A phenylalanine on one of the helices of alanine acetyltransferase from Undibacterium was the most distinctive residue of this site, an aromatic ring amid leucines and charged loops. The binder was a nanobody, and numbering runs sequentially along each chain, with no antibody scheme. Every structure and binding change here came from computer predictions of the interface, and none was measured.

Target sequence: MIIITTERLSLRTITTDDAAFYLTLVNDPAFITNIRDKGIRTLEEARTDIINGPMANQEKIGFSLYVMERKEDGQAIGLCGLVKRETLKNVDIGYALLPQFTGQGYAREAARATLDYAHTHLRISKLAGITSPDNGPSNQLLQDLGFQLEAVVVLAGESRDTNLYGYEF

Starting nanobody: QVQLVETGGGLVQPGGSLKLSCAASGSIDNILIMGWYRQAPGKQRELVATMVEDEPYYSEDSVKGRFTISRDNAKNTVYLQMNSLKPEDTAVYYCNATVYDEKVDQYWGQGTQVTVSS

The predicted pose of the binder on its target:
Amino acid sequence: MIIITTERLSLRTITTDDAAFYLTLVNDPAFITNIRDKGIRTLEEARTDIINGPMANQEKIGFSLYVMERKEDGQAIGLCGLVKRETLKNVDIGYALLPQFTGQGYAREAARATLDYAHTHLRISKLAGITSPDNGPSNQLLQDLGFQLEAVVVLAGESRDTNLYGYEF
Amino acid sequence: QVQLVETGGGLVQPGGSLKLSCAASGSIDNILIMGWYRQAPGKQRELVATMVEDEPYYSEDSVKGRFTISRDNAKNTVYLQMNSLKPEDTAVYYCNATVYDEKVDQYWGQGTQVTVSS
């Protein structure tokens, strides 16, 4: 189901048919370095994580991470959407791309539209964004969207620093 | 720890076919994903197809209709059958493997040139 549209992208709900794409994304070294190692190594594990994670979130709370799909060719290029963490006060924006689709403005385009969706459809008044301090491109993207760095924190259950950004509508 | 050798590139006329091969050697038991990427002149390297276990993934609908990825487990080789080739398919084609052995890493072949011209 398409949730958000942009000039070049459709952001749609993920299904178990995306398992091969999902496994490729979460085992990409850049994903692991910049986000985390989810420990998902097989298609069956990927299908299970899709069902219990993003599919369940969409049903339970009404938002999730969505597949970024190019309109022109149907290419899945990454994920973008909204995450509610027990460890954060506010809903946070999340995105990840396969490496070959970086540097083309897709993440900015998707994240901008996700901001607008969060405000206009979900009535959210403040969003968070979290990044690794070493992830220069993601830090710059949040700043360019108008997020402001609010703190450097260590999230519960983690050992490394995380930049915590805020955005108020 | 994993070496990848591509073969099968070349010059072909529009509408023609090529079959690329990528043979893996070394620590092959730890390979999660094998696949094909391509890089056209002046463009970024882009995914064409991967094989995850026995499930293929194709980057574009037009590629999906013309290209088929397959695997020979006995030879630790993946193939890319490329049919109905177009000038737009001209690129260097690279084999890639995603490997998990205590950490996730990626390995690349040297690339094989595919040129589609009349």

The nanobody's CDR2 lay against the target's A20, F21, L23 and L43, while CDR1 and CDR3 reached T24, N27, P29, I32 and R41. Each mutant was built on the incumbent, the best design so far, and compared with it. All mutations were in the nanobody.

The first mutant, N30G with Y57F, was a poorer predicted binder. N30 in CDR1 had made no steady contact, while Y57 in CDR2 had rested on the target's F21 and hydrogen-bonded to Q75 and the A76 backbone. The mutant had no reliable pose, and either the missing hydroxyl or a looser, glycine-bearing loop could have mattered.

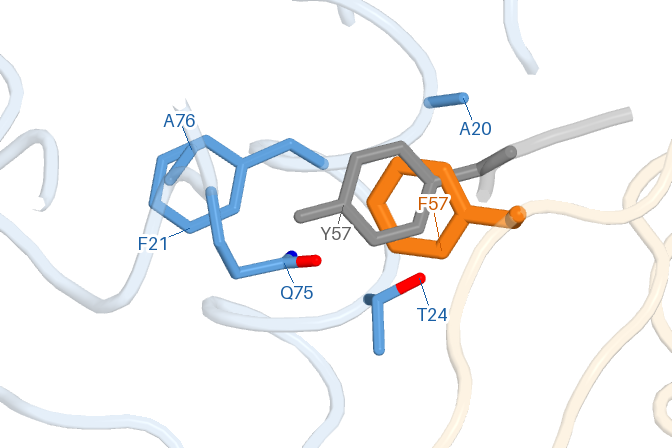
Y57F near target F21, Q75 and A76, with the old side chain gray, the new one orange and target residues blue. The close-ups each come from a single predicted structure, whose polar contacts are dashed; the text counts only contacts that most of the models share.

L32E with E53R gave a poorer predicted binder. L32 in CDR1 had leaned on the target's N27 and R41, and E53 in CDR2 had touched L43 and hydrogen-bonded to its backbone. A glutamate might in principle pair with R41, but no dependable complex emerged.

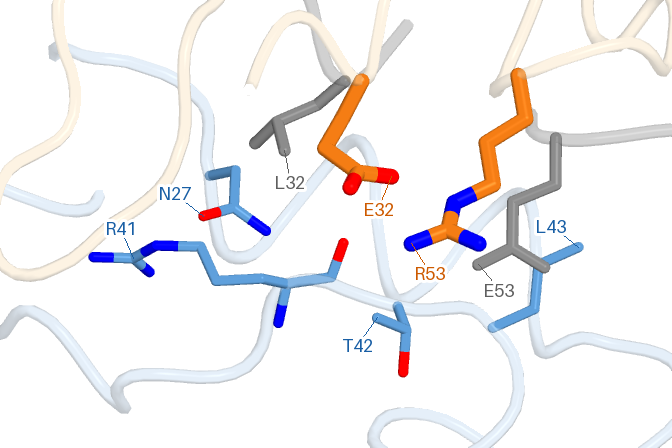
L32E and E53R beside target N27, R41, T42 and L43.

Pairing L32E with E53M also made a poorer predicted binder, with an uncertain pose. Methionine could suit the target's greasy L43, but it lacks the carboxylate with which E53 could accept a backbone hydrogen bond.

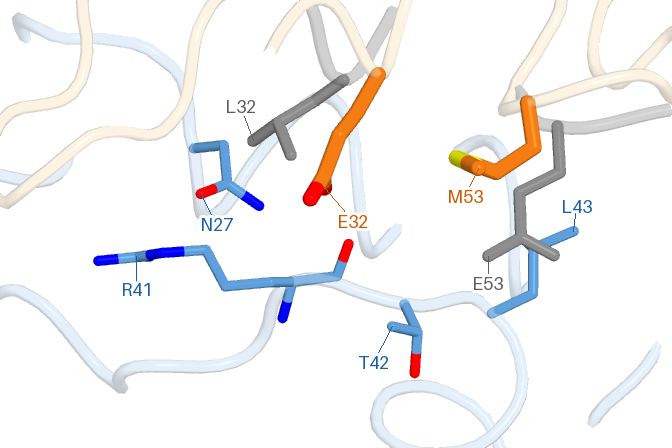
L32E and E53M, laid onto the incumbent's pose, near target N27, R41 and L43.

L32E plus E55N was a poorer predicted binder. E55 in CDR2 had touched the target's L43 and formed a salt bridge with R47, which neutral asparagine cannot do. The placement was again unresolved. L32E became a suspect, though it had never been tested alone.

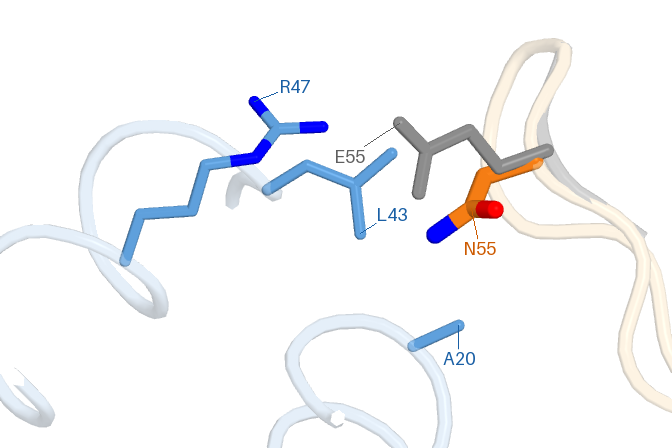
E55N, laid onto the incumbent's pose, near target A20, L43 and R47.

With E55Y and Y100Q, the nanobody was a poorer predicted binder and could not be placed confidently. These mutations removed both the charge facing the target's R47 and the CDR3 ring that had lain against R41.

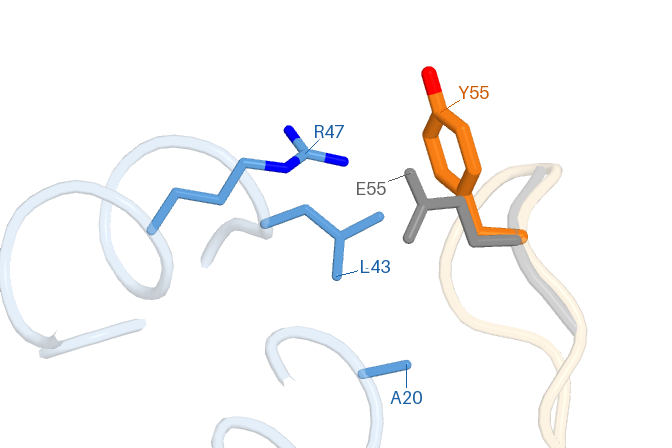
E55Y, laid onto the incumbent's pose, near target A20, L43 and R47.

L32D with Y58F yielded a poorer predicted binder, without a trustworthy pose. Y58 in CDR2 had only grazed the target's Q75. Aspartate, like glutamate, put charge where leucine had offered a nonpolar surface to N27 and R41, a plausible mismatch.

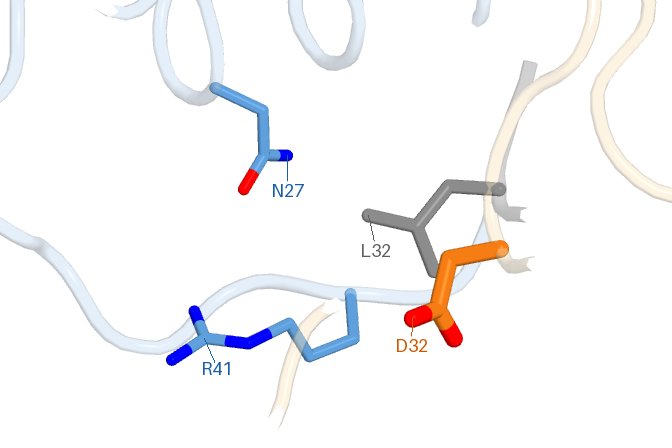
L32D beside target N27 and R41.

The Y100F and V104I mutant was a poorer predicted binder. In CDR3, Y100 had met the target's R41 and V104 the target's I32. Losing a hydroxyl and adding a methyl are small changes, and the old contacts did not explain why the pose became uncertain.

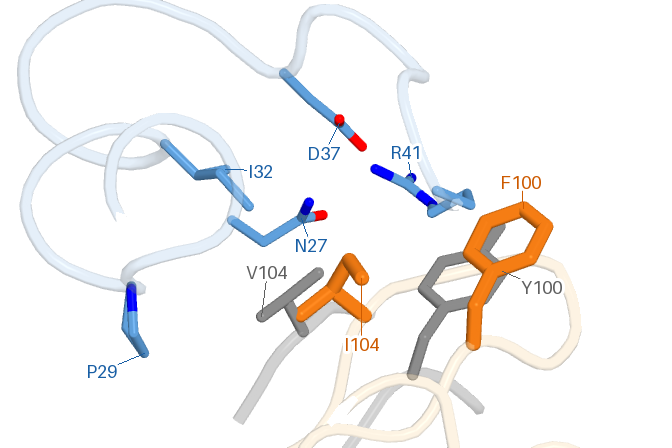
Y100F and V104I near target P29, I32 and R41.

E53D and V104L together produced a poorer predicted binder with no settled placement. The shorter aspartate may have fallen short of the target's L43 backbone, or leucine may have fitted awkwardly against the target's I32.

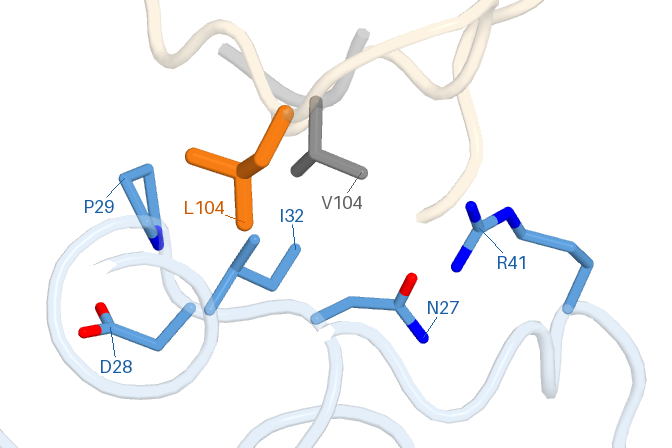
V104L, laid onto the incumbent's pose, near target P29, I32 and R41.

T98S with V104T was a poorer predicted binder, and its pose was unreliable. T98 in CDR3 had merely brushed the target's N27. Threonine kept the shape of V104 but added a hydroxyl, perhaps unwelcome beside the target's nonpolar I32.

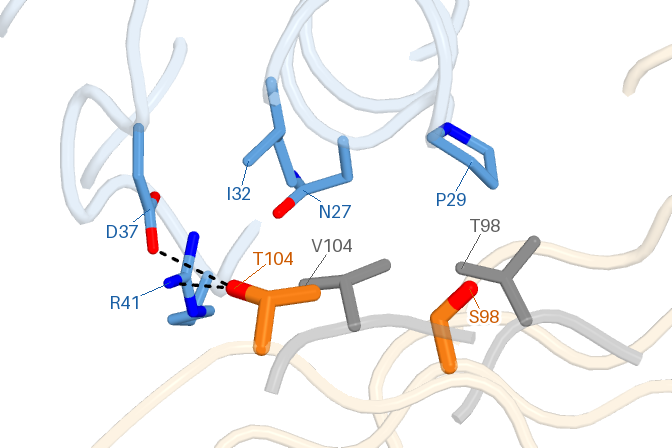
T98S and V104T near target N27, P29 and I32.

Y100V plus Q106V made a poorer predicted binder. Y100 had covered the target's R41, and Q106 in CDR3 had rested against P29. Short valines might reach neither, though no firm pose was available to check.

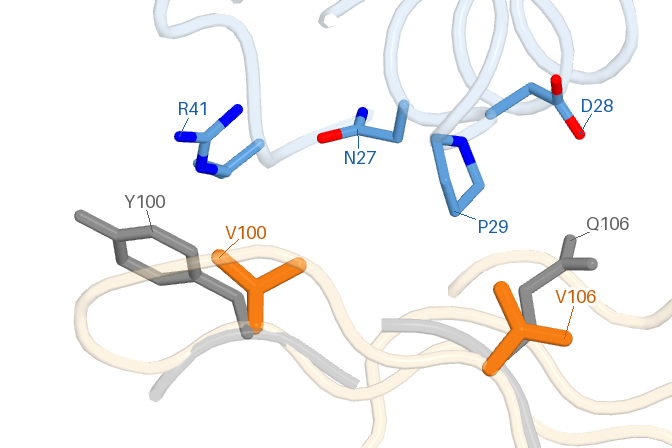
Y100V and Q106V, laid onto the incumbent's pose, near target N27, P29 and R41.

L32I with Y58F was a better predicted binder and became the incumbent. Isoleucine kept leucine's contacts with the target's N27 and R41, and F58 now made a backbone hydrogen bond to Q75. The nanobody's T50 gained a hydrogen bond to target T24, while its I33 lost touch with T24 and its E60 stopped resting against D73. Neither mutation could be credited alone, but Y58F had fared differently alongside L32D, suggesting that position 32 preferred a hydrophobic side chain.

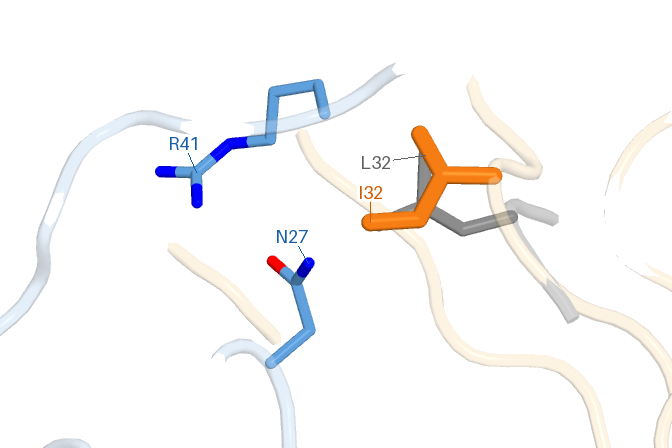
L32I beside target N27 and R41.

E53T with Y57Q was a far poorer predicted binder that lacked a convincing pose. In the new incumbent, Y57 lay against the target's A20, F21 and L98 while retaining its hydrogen bonds. Glutamine probably could not replace that ring, and threonine might not reach the L43 backbone as E53 had.

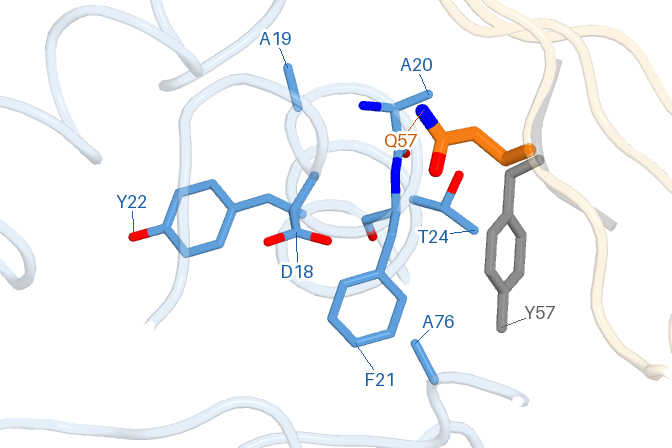
Y57Q, laid onto the incumbent's pose, near target A20, F21, T24 and A76.

Combining V52T and Y100H gave a far poorer predicted binder, whose position was uncertain. V52 in CDR2 had nestled against the target's L23 and L43, where a hydroxyl would probably find little to bond with. Histidine also offered R41 a smaller, more polar ring.

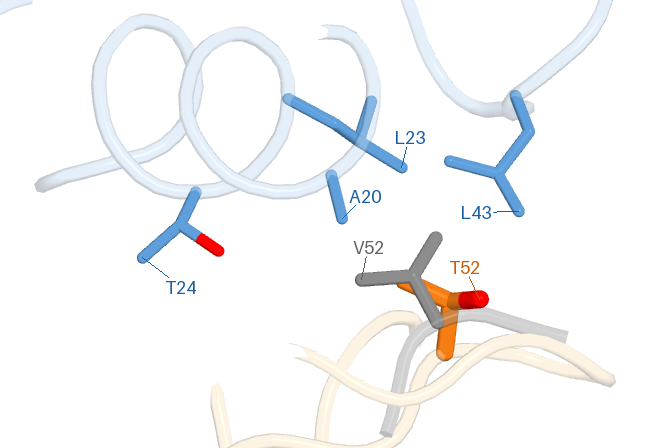
V52T near target A20, L23, T24 and L43.

I32L with F58I was a poorer predicted binder with no dependable pose. The nanobody's I32 had touched the target's N27 and R41, as leucine once did, and F58 had bonded to Q75 through its backbone. Reverting position 32 may have undone the earlier gain, or a branched side chain at 58 may have disturbed that backbone.

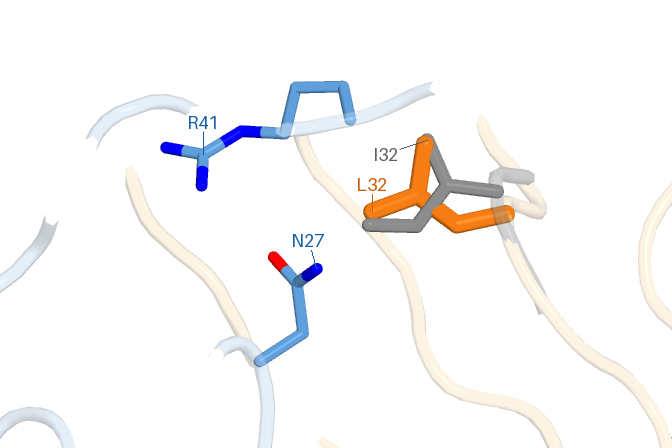
I32L beside target N27 and R41.

D29S with Y57F was a far better predicted binder and took over as incumbent. Position 29 in CDR1 made no steady contact before or after. F57 gave up tyrosine's hydrogen bonds to the target's Q75 and A76, kept A20, F21 and L98, and added T24. The nanobody's I32 reached target L23, its I33 regained T24, and its framework D61 formed a salt bridge with R70. Hydrogen bonds from T50 to T24 and from the F58 and S59 backbones to Q75 disappeared.

Broader nonpolar packing seemed to outweigh the lost bonds. Yet Y57F had also been in the first mutant, so any benefit apparently depended on the surrounding sequence, and D29S may have contributed indirectly.

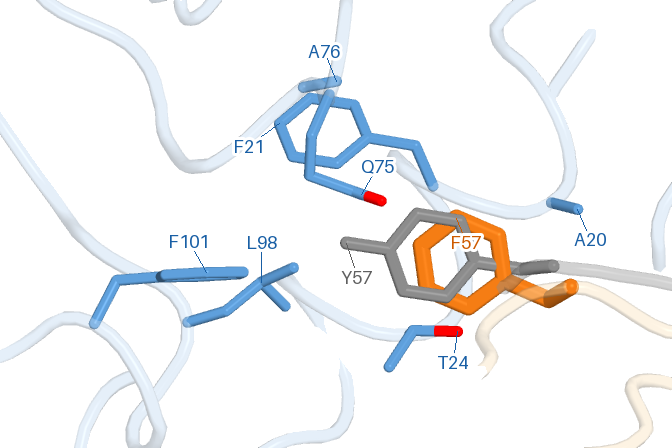
Y57F near target A20, F21, T24, Q75, A76 and L98.

I33L plus Y100R made a far poorer predicted binder that could not be positioned reliably. Leucine changed the branching of the CDR1 residue touching the target's T24, and arginine put positive charge where Y100 had met R41, inviting repulsion.

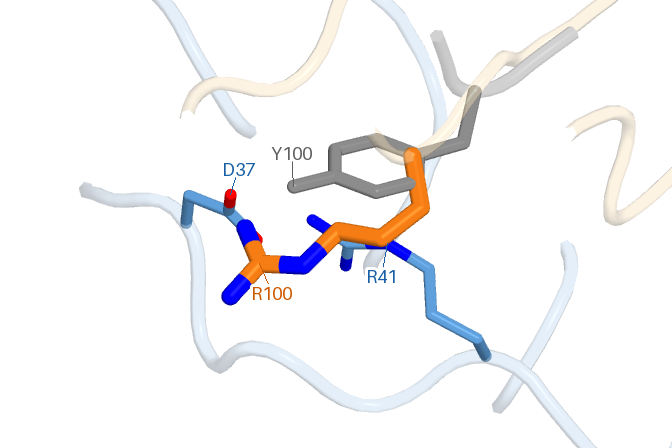
Y100R near target D37 and R41.

The I33Y and T98I mutant was a far poorer predicted binder. Y33 kept contact with the target's T24 and added a hydrogen bond to its backbone, while I98 pressed against N27 and P29, where threonine had barely reached N27. However, the pose shifted, costing F57 its contacts with A20 and T24 and breaking the bridge from D61 to R70. The added bulk probably gained local contacts at the expense of the overall fit.

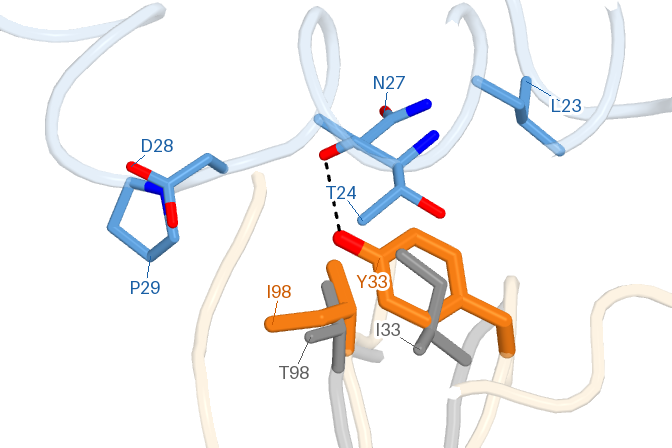
I33Y and T98I near target L23, T24, N27 and P29.

The best design overall carried D29S, L32I, Y57F and Y58F. It was a far better predicted binder than the start, with a moderately confident interface.

Final nanobody: QVQLVETGGGLVQPGGSLKLSCAASGSISNIIIMGWYRQAPGKQRELVATMVEDEPFFSEDSVKGRFTISRDNAKNTVYLQMNSLKPEDTAVYYCNATVYDEKVDQYWGQGTQVTVSS

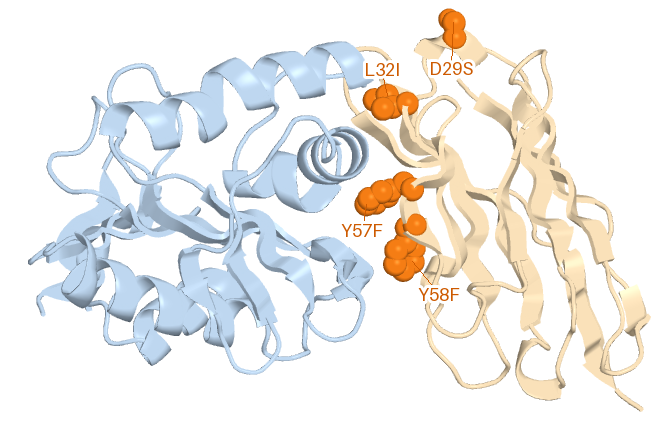
The final complex, with the target pale blue, the nanobody pale orange and side chains that differ from the start as orange spheres.

For this target, the predictions favored a largely nonpolar core. The nanobody's F57 covered the target's A20, F21, T24 and L98, with F58 against Q75 and F101. Compact, branched hydrophobes did the neighboring work: V52 against A20, L23 and L43, I32 against L23, N27 and R41, and I33 against T24.

Around that core, they favored keeping the nanobody's E53 for the target's L43 backbone, Y100 for R41, V104 for the target's I32 and Q106 for P29. E55 still touched L43 but no longer bridged to R47, and D61 paired with R70 despite lying near the like-charged E72 and D73.

The changes to avoid appeared to be acids at nanobody position 32, polar replacements at 52 or 57, extra bulk at 33 and 98 together, and substitutions at 53, 100 or 104. Because the mutations always came in pairs, each of these preferences remained an inference.